User: The surface this binder covers is a patch of beta strands, loops and helices on a CysQ family 3'(2'),5'-bisphosphate nucleotidase from Methylocystaceae.

Target: MTVDAVDARLLNELARLCVEAGRTILDVYEAESIAVRAKDDRSPVTEADERAEAILISGLAALFPHVPVIAEEASSRDGAPSSAPKTFLLVDPLDGTREFIARNGEFTVNVGLVSGGVPVAGCVHAPALGATWIGATGLG

Starting minibinder, 64 residues: MKTYTAQAARDEDGDTVVIYANRDRAAAFIISNGKPRAQIFPGRARSVDDLKRKFPEEWRRLKQ

Predicted structure:
């Protein structure tokens, strides 16, 4: 079944979920600011990404039970649109690995609801900045 | 607990860019190589032209 419209209640729940994932990223981010940047050259970013992904996948399955979630798009380069569902969720649990490492606070949690090949709703949450952007095209 | 209408616009490459604004800063969202990409801009903006004019470096990062 196609999700033709996303109401404000669903958008608010999506925002809460992204904020929750962001708290998990912050836990890793703040622990690394004290401990050492040099001890493990990729583990903190990978840990933050994996923990956030788990929260997002679980919560999105509850919020959008009939919409497939694609957390990683490694196979999309093969022309997947013909076999991909018309409506699906794309997730990037931690966008801005460079920003995370540089500690400038501009890394984000990204979720997009895609319909017909274009994003129709989504959430961008910057946990270090305490800022969330959410909306849908066509909401009044 | 507020929501707002995101603006969708096409850029010169034909990509759909969704622009969100809050009180202080804009963010833009795009699908790039099958992944959702986002860029936070250091101020407010409401259009692709506005983003490019005011924040060319952040726009370039989004389009990479």
């Amino acid at each position: 079944m196609t999700v033709d419209a996303v109401d404000a209640r669903l958008l608010n729940e999506l925002a809460r979920l992204c904020v929750e994932a962001g708290r998990t990223i912050l836990d890793v981010y703040e622990a690394e600011s004290i401990a050492v940047r040099a001890k493990d050259d990729r583990s903190p970013v990978t840990e933050a990404d994996e923990r956030a992904e788990a929260i997002l996948i679980s919560g999105l399955a509850a919020l959008f039970p009939h919409v497939p979630v694609i957390a990683e798009e490694a196979s999309s380069r093969d022309g997947a649109p013909s076999s991909a569902p018309k409506t699906f969720l794309l997730v990037d649990p931690l966008d801005g690995t460079r920003e995370f490492i540089a500690r400038n606070g501009e890394f984000t949690v990204n979720v997009g609801l895609v319909s017909g090949g274009v994003p129709v709703a989504g959430c961008v949450h910057a946990p270090a900045l305490g800022a969330t952007w959410i909306g849908a095209t066509g909401l009044g | 607990m507020k929501t707002y209408t995101a603006q969708a616009a096409r850029d010169e490459d034909g990509d759909t860019v969704v622009i969100y604004a809050n009180r202080d800063r804009a963010a833009a969202f795009i699908i790039s190589n099958g992944k959702p990409r986002a860029q936070i801009f250091p101020g407010r903006a409401r259009s692709v032209d506005d983003l490019k004019r005011k924040f060319p470096e952040e726009w370039r990062r989004l389009k990479q």

Advisor: All structures and binding effects discussed here are computed, not measured in a laboratory. Each variant edits the binder and is compared with the parent sequence, the best design so far.

User: What does P36->L + I40->P do? Both lie in strand 4, with no contacts to assign because the starting design has no reliable placement.

Advisor: Predicted binding is improved, and this becomes the parent sequence. L36 packs against target L90, N110 and V111, and P40 against target T108 and W133. Leucine supplies a backbone NH that proline lacks, which may help strand pairing, but either edit could be responsible.

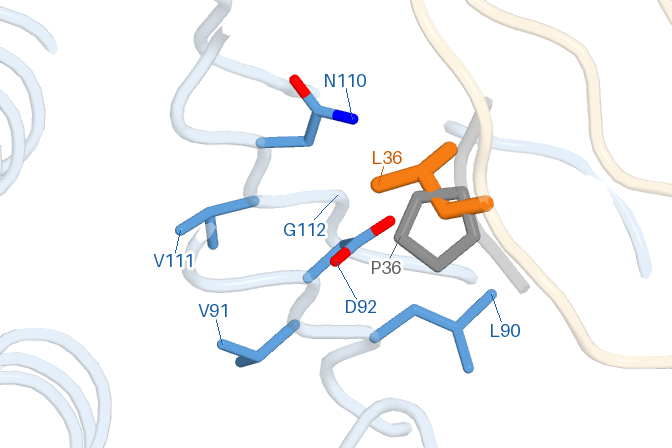
P36->L near target L90, N110 and V111, with the old side chain gray, the new one orange and target residues blue. Here and below, any dashes link polar atoms that lie close in one sampled model; the text goes by what most predictions agree on, which may be fewer bonds.

User: And Y20->R + L36->F? Y20 lies on target G122, W133, I134 and G135, hydrogen bonding to the G122 backbone; L36 has the contacts just described.

Advisor: The pair is predicted to be damaging, and the binder loses its defined position. Arginine brings charge to a nonpolar patch, and phenylalanine may be too bulky.

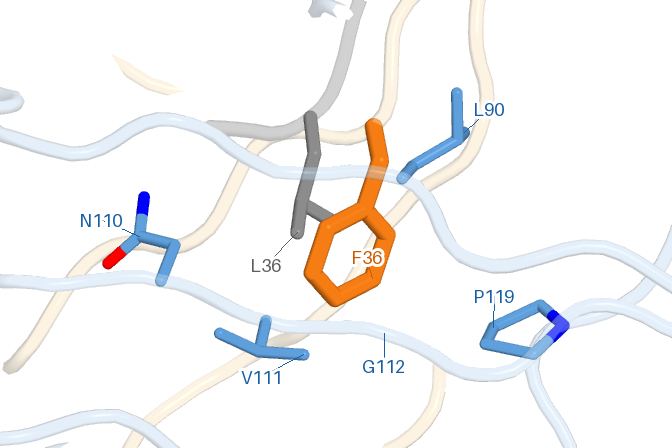
L36->F near target L90, N110 and V111.

User: What about R25->L + P40->V? R25 packs on target W133 and bonds to it through the backbone; P40 meets target T108 and W133.

Advisor: Predicted binding is reduced, with no dependable pose. Both edits border the same tryptophan and may disturb the fit around it.

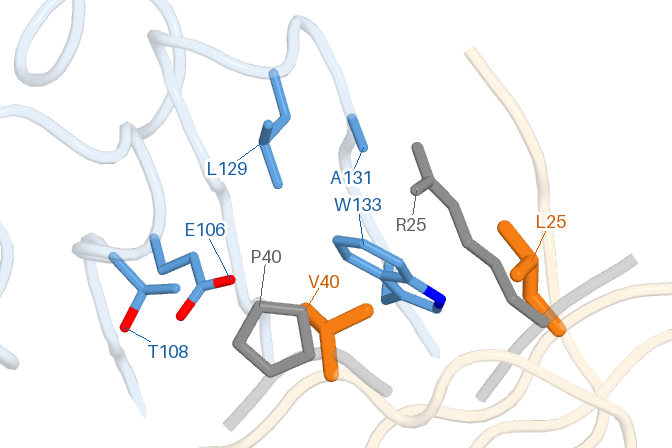
P40->V and R25->L around target T108, L129 and W133.

User: How does A27->V + R37->E + Q64->F fare? A27 rests on target W133, R37 forms a salt bridge with target D95, and Q64 grazes target R98.

Advisor: It is predicted to be damaging, and placement becomes uncertain. Glutamate would repel D95, a plausible cause, though not an isolated one.

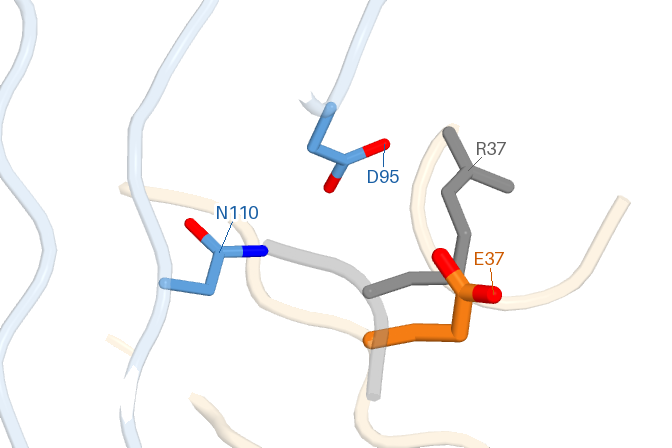
R37->E beside target D95 and N110.

User: What of T3->I + Y20->F? T3 brushes target A8, L11 and G135, while Y20 has its bond to target G122.

Advisor: These edits are predicted to be advantageous and are kept. I3 packs on target A8, L11 and N12. F20 gives up the hydrogen bond, retains the packing and adds target V124. Both surfaces probably favor nonpolar groups.

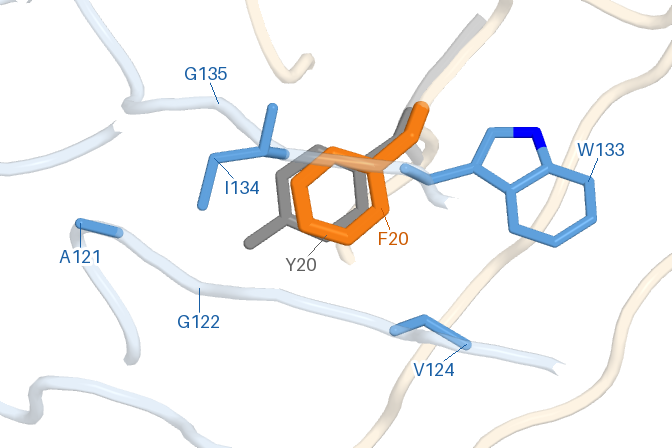
Y20->F among target G122, V124, W133 and I134.

User: And A6->V + F29->L? A6 touches target A136; F29 covers target P119, G122 and V124.

Advisor: Predicted binding is improved, so both carry forward. V6 adds target G135, and L29 sits on target N110 and V124. Binder M1, Y4 and T16 gain contacts while others lose some, suggesting the interface resettles.

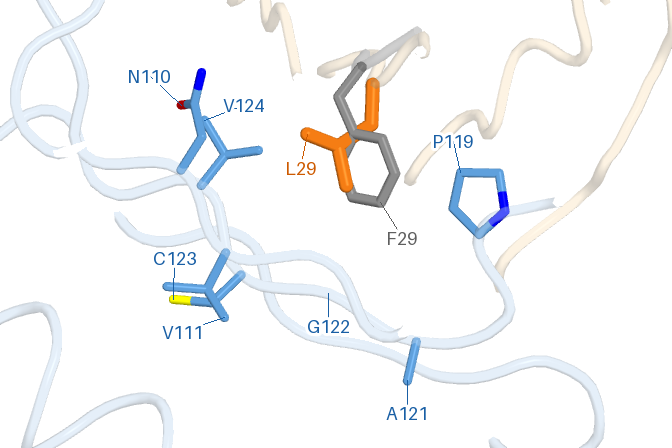
F29->L near target N110, P119 and V124.

User: What happens with Y4->L + G34->L + K35->R? Y4 packs on target W133 and pairs backbones with I134. G34 skims target L90, and K35 forms a salt bridge with target E72.

Advisor: The set is predicted to be tolerated, and the parent sequence stays. L4 keeps its partners and adds a backbone bond to target A136, L34 reaches target F88 and L90, and R35 switches to target E73. Losses at binder M1, T16 and F20 may offset the gains.

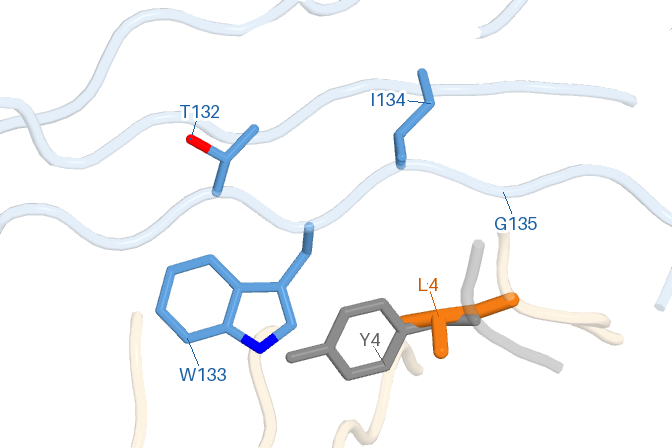
Y4->L beside target W133 and I134.

User: How about A26->F + R61->E? A26 just reaches target W133, and R61, in helix 2, pairs with target E106.

Advisor: Predicted binding is sharply reduced. F26 adds no real packing, while E61 loses the salt bridge and approaches target E99. Charge repulsion is a likely contributor.

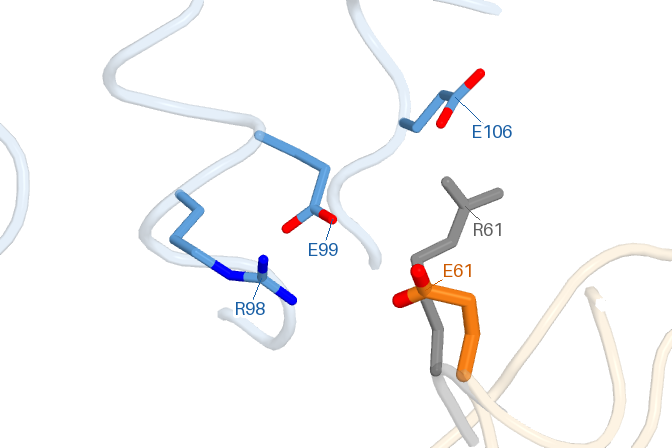
R61->E near target R98, E99 and E106.

User: And V18->M + A38->Q? V18 sits on target P119; A38 packs on target V124 and makes a backbone bond to D95.

Advisor: This is predicted to be severely damaging, leaving no trustworthy pose. Both side chains lengthen, perhaps beyond the room available.

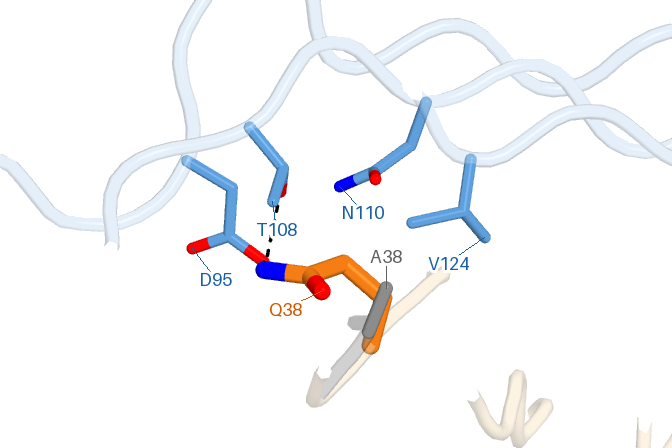
A38->Q near target D95, N110 and V124.

User: What does Y4->L + K52->R give? Y4 meets target W133 and I134, while K52 has no lasting target contact.

Advisor: Predicted binding is essentially unchanged, and neither edit is kept. L4 preserves both contacts and R52 makes none, so the ring at position 4 seems dispensable.

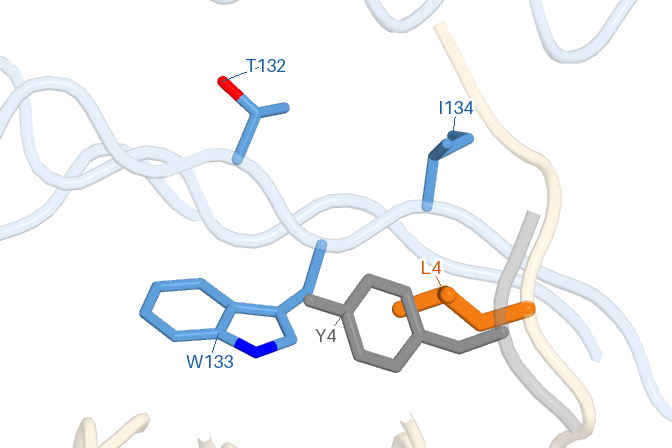
Y4->L alongside target T132, W133 and I134.

User: What about A27->V + G34->A + L36->Q? A27 adjoins target W133 and G34 skims L90. L36 packs on target L90, N110 and V111, with a backbone bond to N110.

Advisor: Predicted binding is greatly reduced, and the pose is unresolved. Polar glutamine may suit the leucine's site poorly, and A27->V again accompanies a loss.

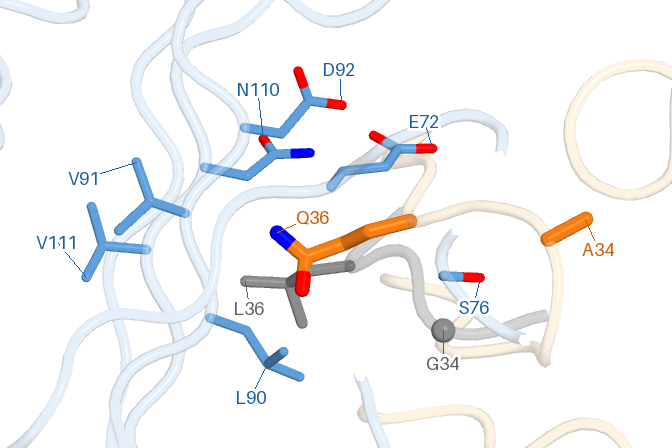
L36->Q and G34->A near target E72, L90 and N110.

User: And Y4->L + T5->R + R23->D? Y4 still meets target W133 and I134, T5 grazes target L139 and G140, and R23 has no steady partner.

Advisor: The combination is predicted to be advantageous and becomes the parent sequence. L4 and R5 keep the old contacts, and D23 lightly touches target W133. The contacts do not explain the gain.

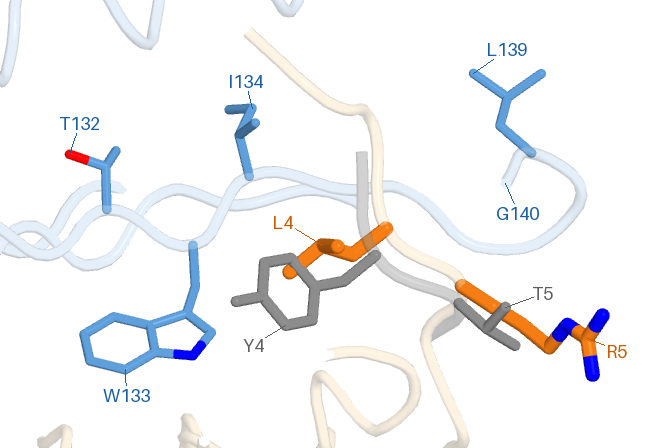
Y4->L and T5->R near target W133, I134, L139 and G140.

User: How does L4->Y + V6->A compare? L4 meets target W133 and I134; V6 spans target G135, A136 and T137.

Advisor: Predicted binding is reduced. Both positions keep their partners, but binder I3 loses target I134 and binder F20 loses target V124. Since position 4 has seemed permissive, the smaller alanine is the likelier cause.

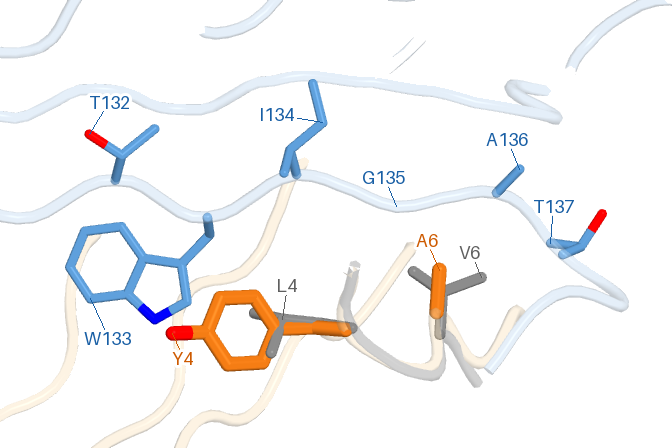
L4->Y and V6->A along target W133 to T137.

User: What of L29->D + I31->V in strand 3? L29 contacts target N110, G122 and V124, and I31 contacts target L90, V114 and P119.

Advisor: They are predicted to be highly damaging, with no reliable placement. Burying aspartate is probably costly, and valine may leave a gap.

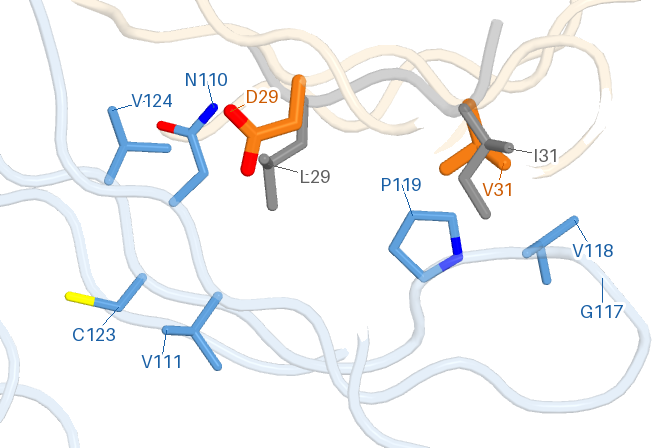
L29->D and I31->V, overlaid on the parent's pose, near target N110, P119 and V124.

User: And F20->E + R61->F? F20 covers target G122, V124 and W133 to G135; R61 pairs with target E106.

Advisor: Predicted binding is much reduced. E20 retains only target W133 and I134, and F61 makes no stable contact. New contacts from binder R25, A27 and Q39 apparently cannot replace the ring and salt bridge.

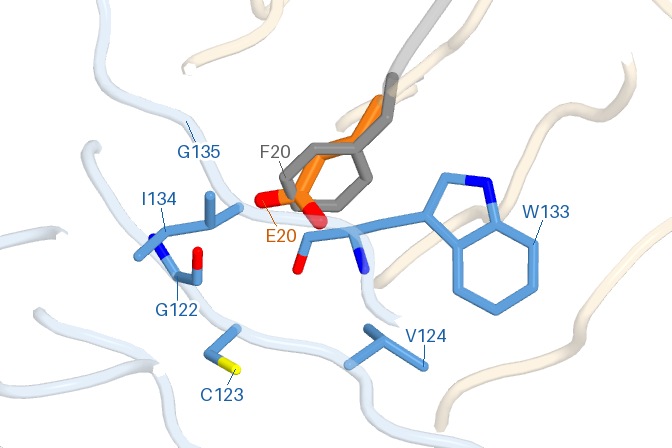
F20->E among target G122, V124, W133 and I134.

User: What about R25->V + G34->R, both in loops? R25 makes a backbone bond to target W133, and G34 skims target L90.

Advisor: The pair is predicted to be strongly damaging. V25 loses that bond, R34 lies against target S75, and binder V6 leaves target T137. Either loop may be shifting unfavorably.

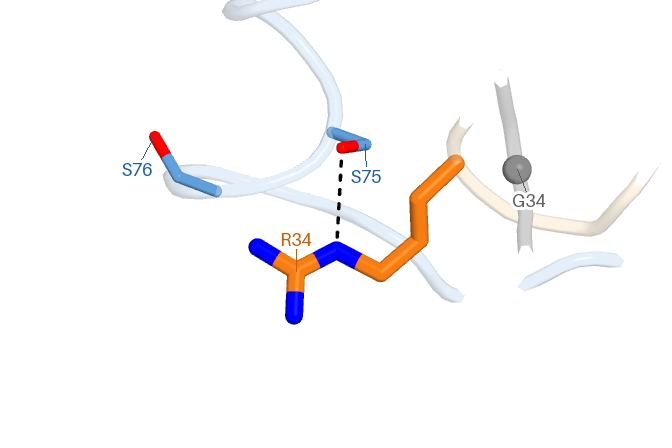
G34->R beside target S75 and S76.

User: And R25->M + G34->H, replacing those same residues?

Advisor: Predicted binding is reduced. M25 keeps the bond and packs on target W133, but H34 finds no steady partner and binder I3 loses target I134. The preserved bond may explain why this loss is milder.

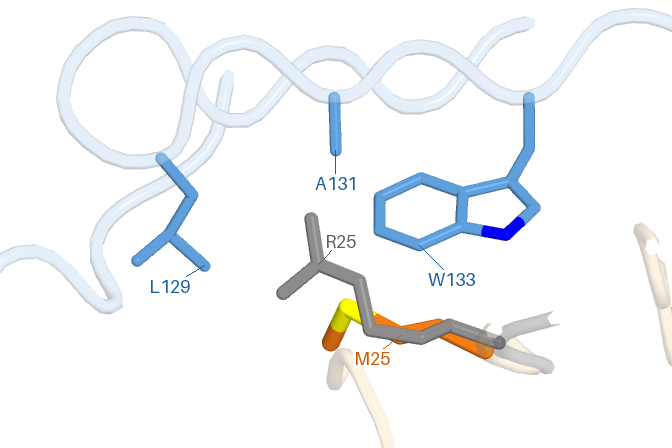
R25->M near target L129, A131 and W133.

User: How does A27->K + L36->I do? A27 rests on target W133, and L36 on target L90, N110 and V111.

Advisor: It is predicted to be very damaging, and no clear pose emerges. Lysine may crowd the tryptophan, or isoleucine's branching may fit badly.

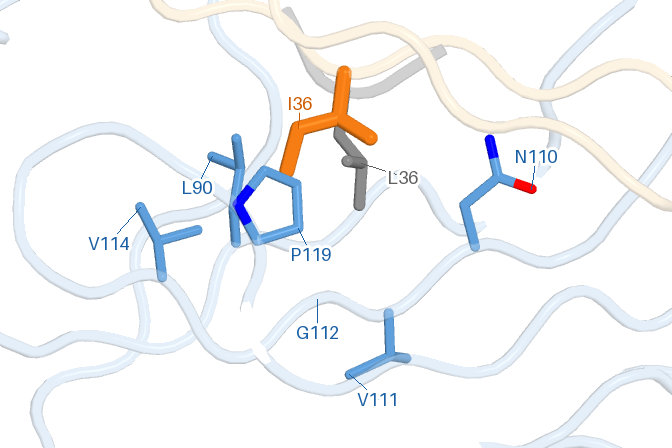
L36->I, overlaid on the parent's pose, near target L90, N110 and V111.

User: And L4->S + T16->P? L4 packs on target W133 and pairs backbones with I134, while T16 brushes target V118.

Advisor: Predicted binding is improved, and both edits are kept. S4 gives up the packing but holds the backbone bond, and P16 packs on target V118. Position 4 seems to work mainly through its backbone, though neither edit is isolated.

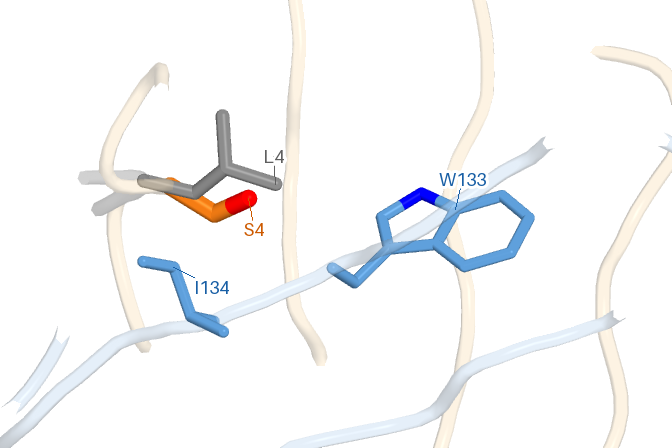
L4->S beside target W133 and I134.

User: Which design is best overall?

Advisor: That last variant, which has a confidently modelled interface and far better predicted binding than the start.

Final sequence: MKISRVQAARDEDGDPVVIFANDDRAAALIISNGKLRAQPFPGRARSVDDLKRKFPEEWRRLKQ

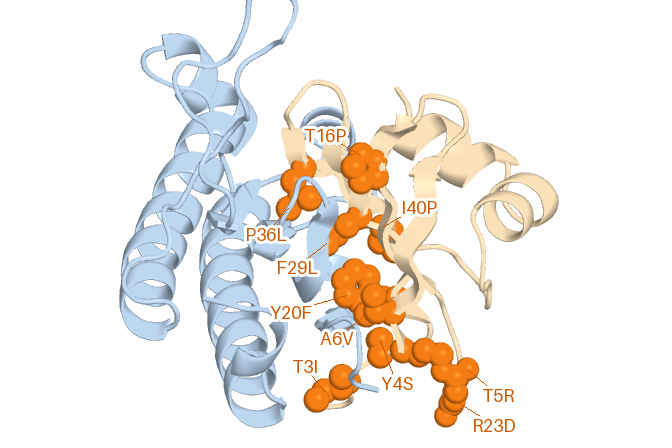
The whole final complex, with the target pale blue, the binder pale orange and side chains that differ from the start as orange spheres.

User: What does this target want from a binder?

Advisor: The predictions favor nonpolar side chains across the target's strands: binder F20 by target V124 and W133, L29 by target N110 and V124, and I31 and L36 by target L90. Binder I3, V6, P16, V18 and P40 extend that packing, with small alanines at 27 and 38.

Backbone hydrogen bonds from binder positions 4, 25, 34, 36 and 38 help set the modelled pose, and position 4 accepts varied side chains. Binder R37 and R61 supply positive charge opposite target D95 and E106.

The predictions disfavor charge at binder positions 20 and 29, acids at 37 and 61, larger residues at 18, 27 and 38, and replacing R25 or L36. Every variant combines edits, so these preferences remain inferences.